User: What chemical problem does this site on a Cellvibrionales virulence factor domain-containing protein pose for a nanobody?

Target: MQKIEVFWRDIPAQILVKSGRVRGKVLLTHRFQAAIDRAAMRAGKGSSDDYLQDWRRVTSTIEGEGSPQALAQQFADAVEAAYSDADIKQLVAAKGLRVASA

Starting nanobody: EVQLVESGGGLVEAGGSLRLSCVASGLTSGDYLMAWFRQVPGQEREFVSHIRWSDGSTYYADSVKGRFTISRDNAKNAMYLQMNELKPDDTAVYYCAALDYRYVSGTEPDDYDFWGQGTQVTVSS

Expert: The binder must accommodate charged and greasy surfaces side by side. The target's strands present basic Lys18, Arg23, Lys25 and Arg57 along with hydrophobic Leu27 and Trp55, while its helical parts supply Ile36, Leu52 and acidic Asp37. Numbering is sequential along each chain. All structures and binding changes here are computed, not measured.

User: What's the verdict on Y101T+E108H?

Expert: Neutral, with predicted binding about unchanged. In the binder's CDR3, Thr101 still touches target Leu27 but loses tyrosine's hydrogen bonds to target Gln14 and Lys25, suggesting these are dispensable. His108 lies against target Arg57 as glutamate did. The starting design remains the baseline.

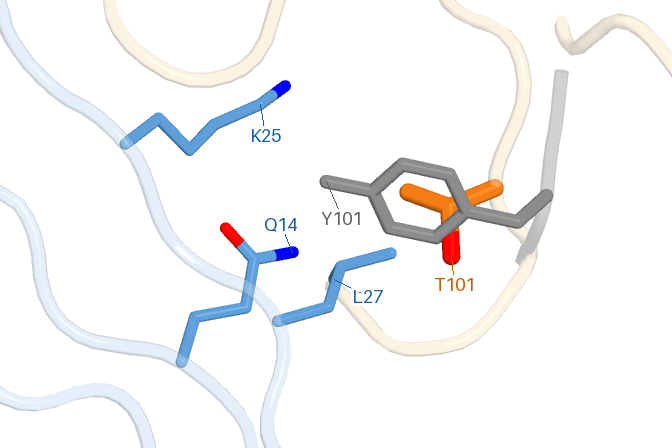
Y101T beside target Gln14, Lys25 and Leu27, with the old side chain gray, the new orange and the target blue. Only one of the repeated predictions is pictured each time, with dashes for its possible hydrogen bonds; the text goes by what most predictions agree on, which may be fewer bonds.

User: Can I order L99D+E108H without risking binding?

Expert: No, predicted binding drops. Binder Leu99 only grazed target Lys25, whereas Asp99 forms a salt bridge with it. His108 stays on target Arg57. However, binder Tyr101 loses its hold on that lysine, so the bridge may merely replace another interaction.

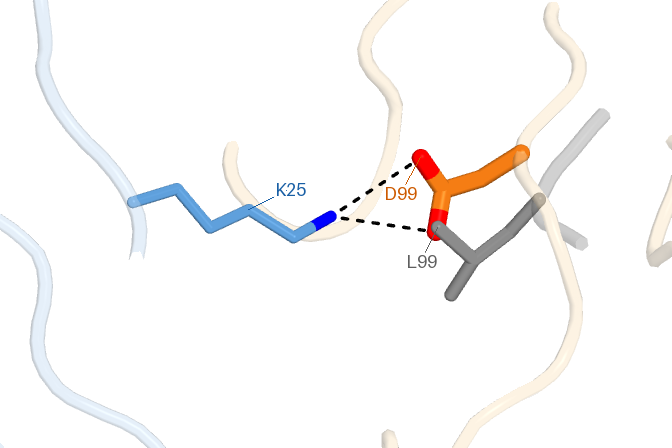
L99D beside target Lys25.

User: Judge L99D+Y101T: does binding drop?

Expert: Yes, it drops in the model. Binder Asp99 again pairs with target Lys25, and Thr101 retains only target Leu27. Binder Tyr103 slips off target Ile36, and Val104 loses its backbone hydrogen bond to target Trp55, possibly outweighing the new charge pair.

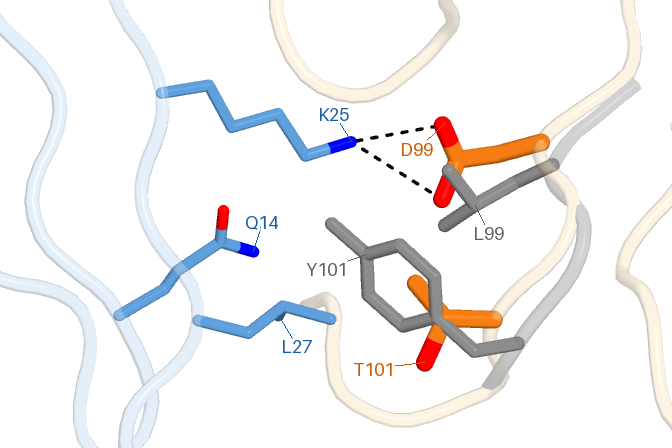
Y101T and L99D near target Gln14, Lys25 and Leu27.

User: Determine whether binding rises after G30S+E108H.

Expert: No, it is predicted to fall. Binder position 30, in CDR1, makes no lasting contact as either residue, and His108 keeps target Arg57. Binder Tyr101 lets go of target Lys25, though the mutated residues' contacts don't explain why.

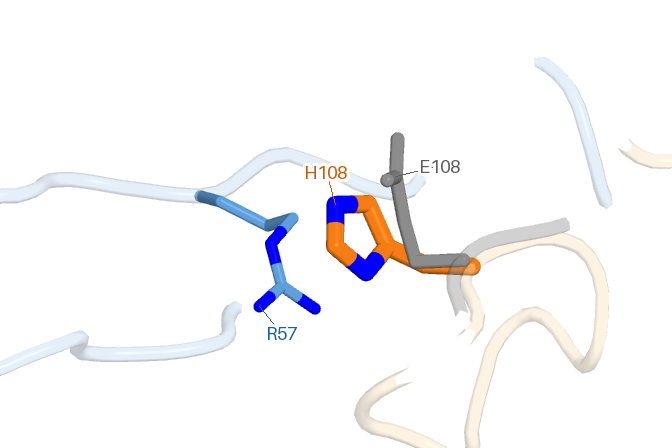
E108H beside target Arg57.

User: Is binding lower or higher after H50V+V104W+S105V?

Expert: Much lower by prediction, with no reliable bound structure. In the baseline, CDR2's His50 touches target Leu52, while binder Val104 and Ser105 meet target Trp55 through a backbone hydrogen bond and packing, respectively. Bulkier residues might crowd that spot, but no mutation is isolated.

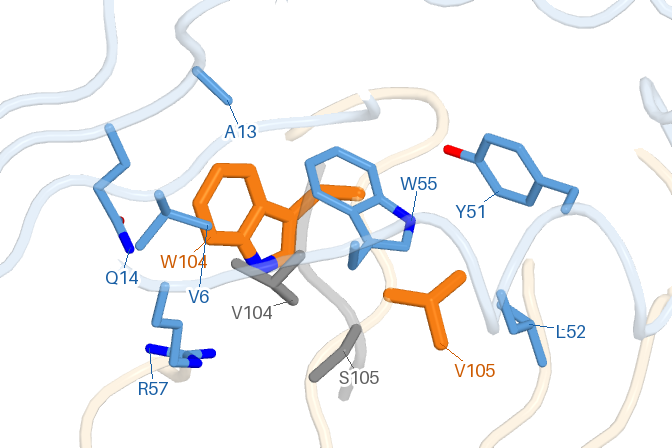
V104W and S105V near target Leu52, Trp55 and Arg57.

User: What's the verdict on Y59K+E108D?

Expert: Strongly unfavourable for predicted binding, and the model cannot place the binder confidently. CDR2's Tyr59 lay against target Asp49 and Leu52, and binder Glu108 against target Arg57. The new charges look complementary, but lysine lacks the ring's flat surface and aspartate has less reach.

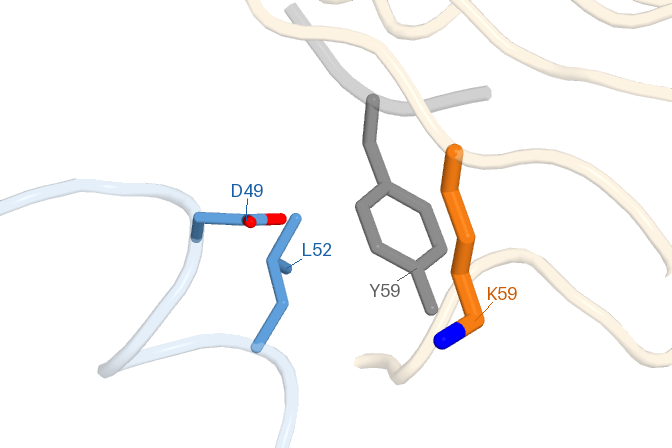
Y59K beside target Asp49 and Leu52.

User: Can I order L99N+E108T without losing binding?

Expert: No, expect weaker binding. Binder Asn99 brushes target Lys25 as leucine did, and Thr108 swaps packing for a hydrogen bond to target Arg57. Lost contacts between binder Tyr101 and target Lys25, and binder Val104 and target Trp55, may cost more.

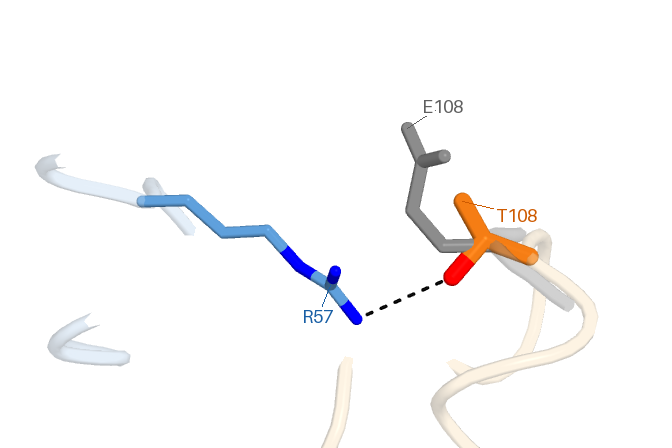
E108T beside target Arg57.

User: Judge Y103V+D113Q: does binding drop?

Expert: Yes, sharply in the prediction, leaving no trustworthy complex. Binder Tyr103 nestled among target Gln33, Ile36, Asp37 and Trp55, hydrogen-bonding to the aspartate, and valine probably cannot span that space. Gln113 also removes the binder charge that paired with target Arg23 and Lys25, so the blame is uncertain.

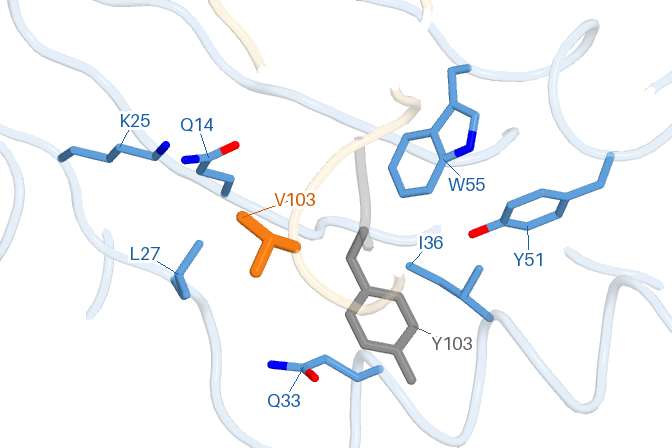
Y103V near target Gln14, Gln33, Ile36 and Trp55.

User: Determine whether binding rises after D100E+Y101T+V104S.

Expert: Yes, predicted binding rises, making this the baseline. Binder position 100 has no persistent contact before or after, and Thr101 keeps only target Leu27. Ser104 lightly touches target Gln14, Leu52 and Trp55, where valine made a backbone hydrogen bond to the tryptophan. These contacts don't explain the gain.

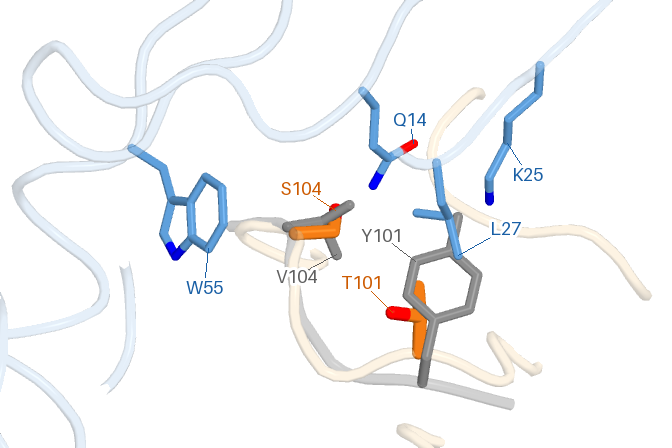
Y101T and V104S near target Gln14, Lys25, Leu27 and Trp55.

User: Is binding lower or higher after Y59A+R102D+D113P?

Expert: Far lower, the model predicts, without a dependable arrangement. Ala59 removes the binder's ring from target Asp49 and Leu52. Asp102 puts an acid where arginine skimmed target Asp37, inviting repulsion. Pro113 cannot reproduce aspartate's salt bridges to target Arg23 and Lys25. Any of these could be responsible.

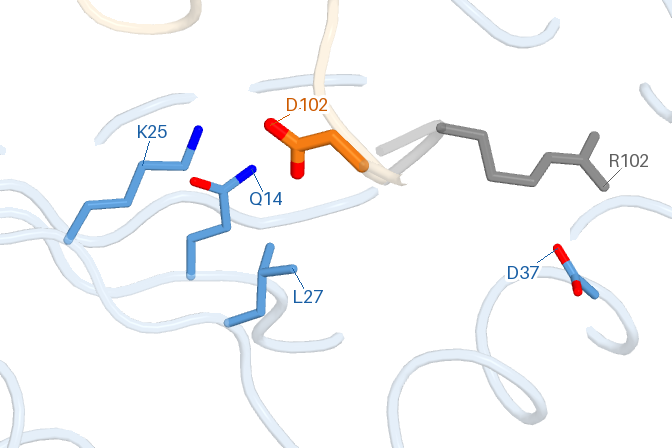
R102D laid onto the earlier design's pose, near target Gln14, Lys25, Leu27 and Asp37.

User: What's the verdict on R52L+L99D?

Expert: Favourable: predicted binding improves, and both mutations join the baseline. Binder position 52, in CDR2, holds no regular contact either way. Asp99 bridges to target Lys25, which leucine hardly reached, and binder Thr101 shifts from target Leu27 to hydrogen-bond with that lysine. Binder Arg102 adds a backbone hydrogen bond to target Gln14. L99D appeared in weaker variants earlier, so either its surroundings matter or R52L helps indirectly.

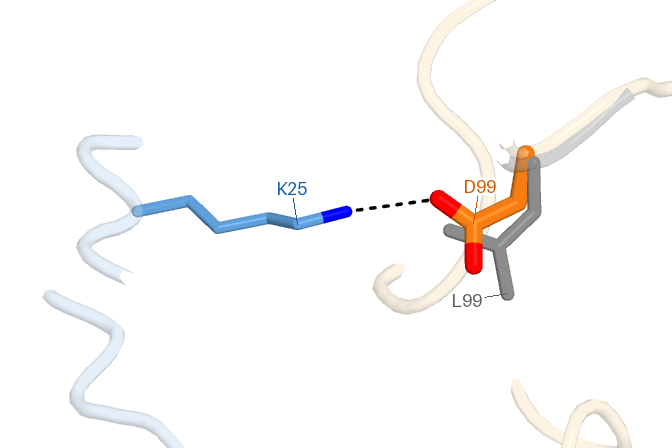
L99D next to target Lys25.

User: Can I order Y103N+D110N without risking binding?

Expert: No, computed binding plunges, and no convincing complex emerges. Asparagine is probably too small to replace binder Tyr103 against target Ile36 and Trp55. Asn110 neutralises the binder aspartate that paired with target Lys18 and Arg57. Either loss could matter.

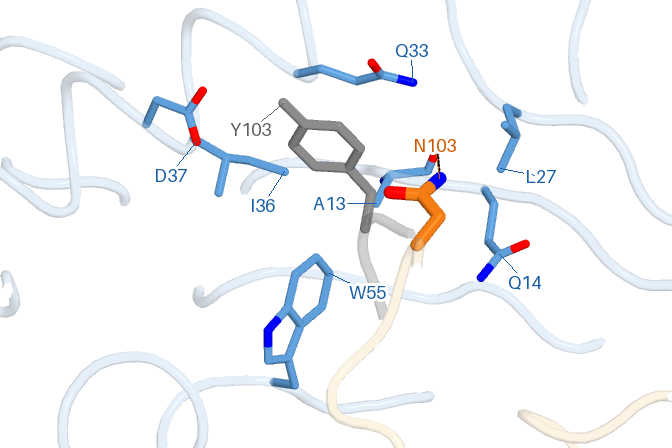
Y103N near target Gln33, Ile36, Asp37 and Trp55.

User: Judge Y59F+Y103E: does binding drop?

Expert: Yes, the predicted drop is large. Binder Phe59 preserves the packing on target Asp49 and Leu52, so suspicion falls on Glu103. It keeps the backbone hydrogen bond to target Gln14 but loses target Ile36, Trp55 and Asp37, whose charge may repel it. Binder Asp99 also loses its salt bridge.

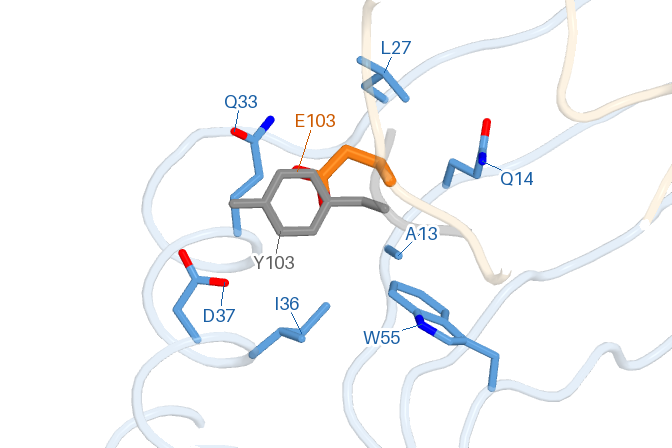
Y103E near target Gln14, Ile36, Asp37 and Trp55.

User: Determine whether binding rises after Y103W+D110S.

Expert: No, it falls steeply in the model. Binder Trp103 retains most of tyrosine's packing but not its hydrogen bond to target Asp37. Ser110 hydrogen-bonds to target Arg57 but forfeits the salt bridges to it and target Lys18. Aromatic bulk apparently cannot offset these combined losses.

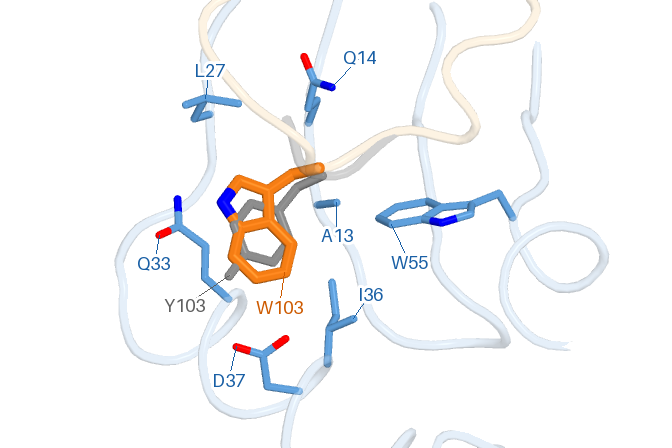
Y103W near target Gln33, Ile36, Asp37 and Trp55.

User: Is binding lower or higher after S104I+S105T+D110G?

Expert: Predicted to be much lower, with the binder's placement unresolved. In the current baseline model, binder Ser104 makes a backbone hydrogen bond to target Trp55 and Ser105 rests against it. Branched replacements may fit poorly, while Gly110 removes the acid serving target Lys18 and Arg57.

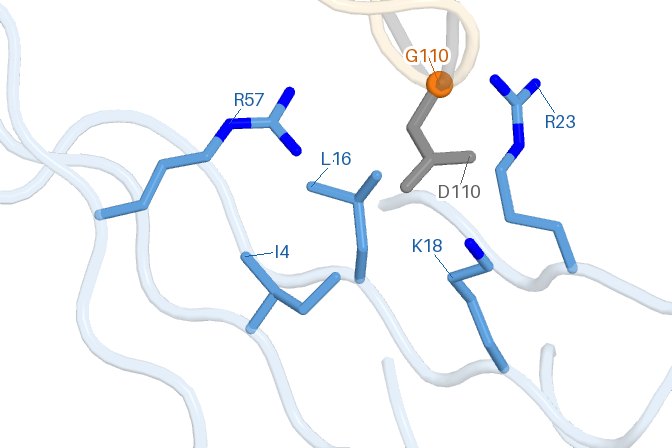
D110G laid onto the earlier design's pose, near target Lys18, Arg23 and Arg57.

User: What's the verdict on E108H+D113W?

Expert: Favourable, with stronger predicted binding, so this becomes the baseline. Binder Trp113 gives up salt bridges to target Arg23 and Lys25, instead lying along them and Gly24, with a backbone hydrogen bond to the arginine. Long basic side chains offer a good surface for an aromatic ring. Binder Arg102 pairs with target Asp37, and Thr101 returns to target Leu27. His108 simply maintains packing on target Arg57, so tryptophan seems the likelier contributor, though it is never tested alone.

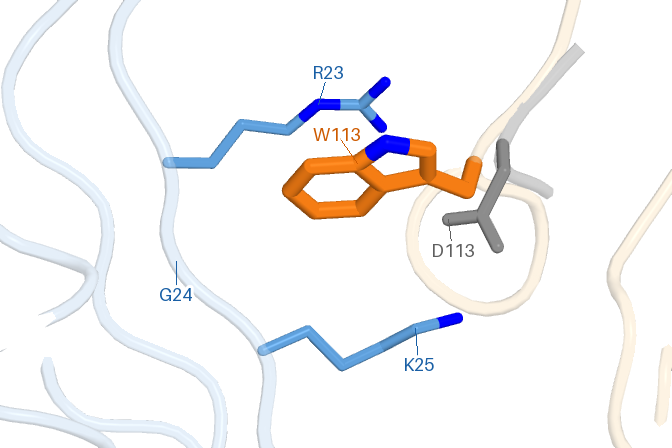
D113W beside target Arg23, Gly24 and Lys25.

User: Can I order Y59I+D111V+W113F without losing binding?

Expert: No, expect a large loss. Binder Ile59 keeps target Leu52 but loses target Asp49 and the hydrogen bond tyrosine now makes to target Gln53. Val111 trades a salt bridge with target Arg57 for contact with target Leu16. The smaller Phe113 reaches only target Arg23. The damage may be cumulative.

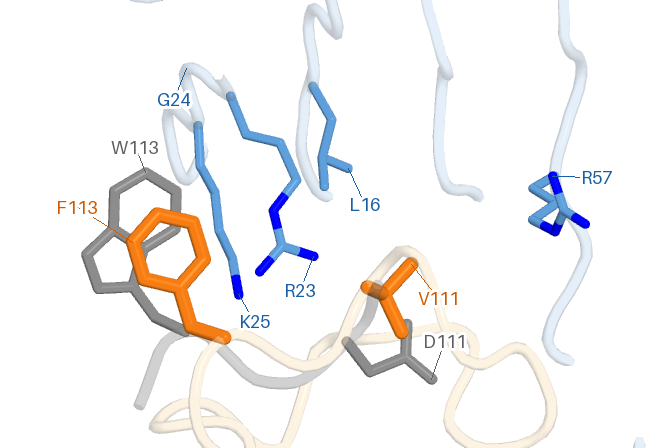
W113F and D111V near target Leu16, Arg23, Gly24, Lys25 and Arg57.

User: Judge D99V+Y103N: does binding drop?

Expert: Yes, heavily by prediction. Binder Val99 cannot keep the salt bridge to target Lys25. Asn103 settles against target Gln14 and Leu27, abandoning target Gln33, Ile36, Asp37 and Trp55. Binder Arg102 loses its salt bridge too, suggesting that the tyrosine helps position its neighbours.

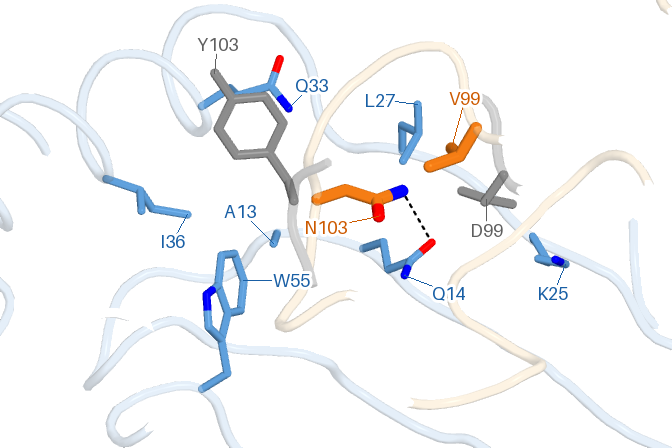
Y103N and D99V near target Gln14, Lys25, Leu27 and Trp55.

User: Which design is best overall, and what does this target want?

Expert: The best carries R52L+L99D+D100E+Y101T+V104S+E108H+D113W. It is predicted to bind far better than the start, with a confidently modelled interface.

Final nanobody: EVQLVESGGGLVEAGGSLRLSCVASGLTSGDYLMAWFRQVPGQEREFVSHILWSDGSTYYADSVKGRFTISRDNAKNAMYLQMNELKPDDTAVYYCAADETRYSSGTHPDDYWFWGQGTQVTVSS

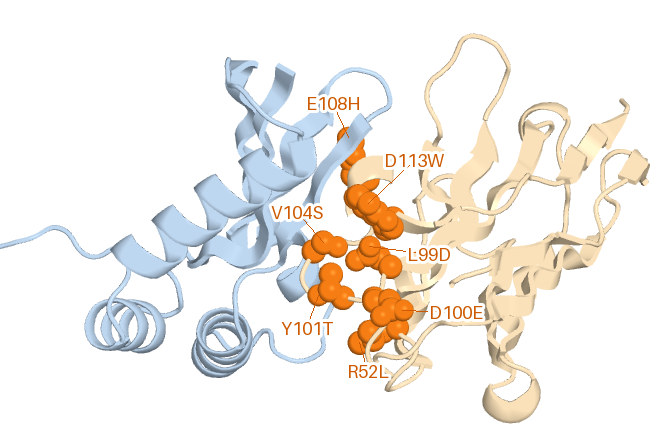
The final complex, target pale blue and binder pale orange, with side chains that differ from the start as orange spheres.

The predictions favour an interface carried mainly by CDR3. Binder Tyr103 supplies a ring against target Ile36 and Trp55 and a hydrogen bond to target Asp37, which also pairs with binder Arg102. Every variant replacing that tyrosine fares far worse, though each includes another mutation.

The target's basic strands appear to want both acids and aromatic surface: binder Asp99 for target Lys25, Asp110 for target Lys18 and Arg57, Asp111 for target Arg57, and Trp113 along target Arg23 to Lys25. The predictions also favour small binder residues at 104 and 105 beside target Trp55, and CDR2's Tyr59 over target Leu52.

They argue against shrinking the aromatic residues, neutralising binder Asp110 or Asp111, or placing acids near target Asp37. An added salt bridge is no guarantee of better predicted binding, since neighbouring contacts can be lost along the way.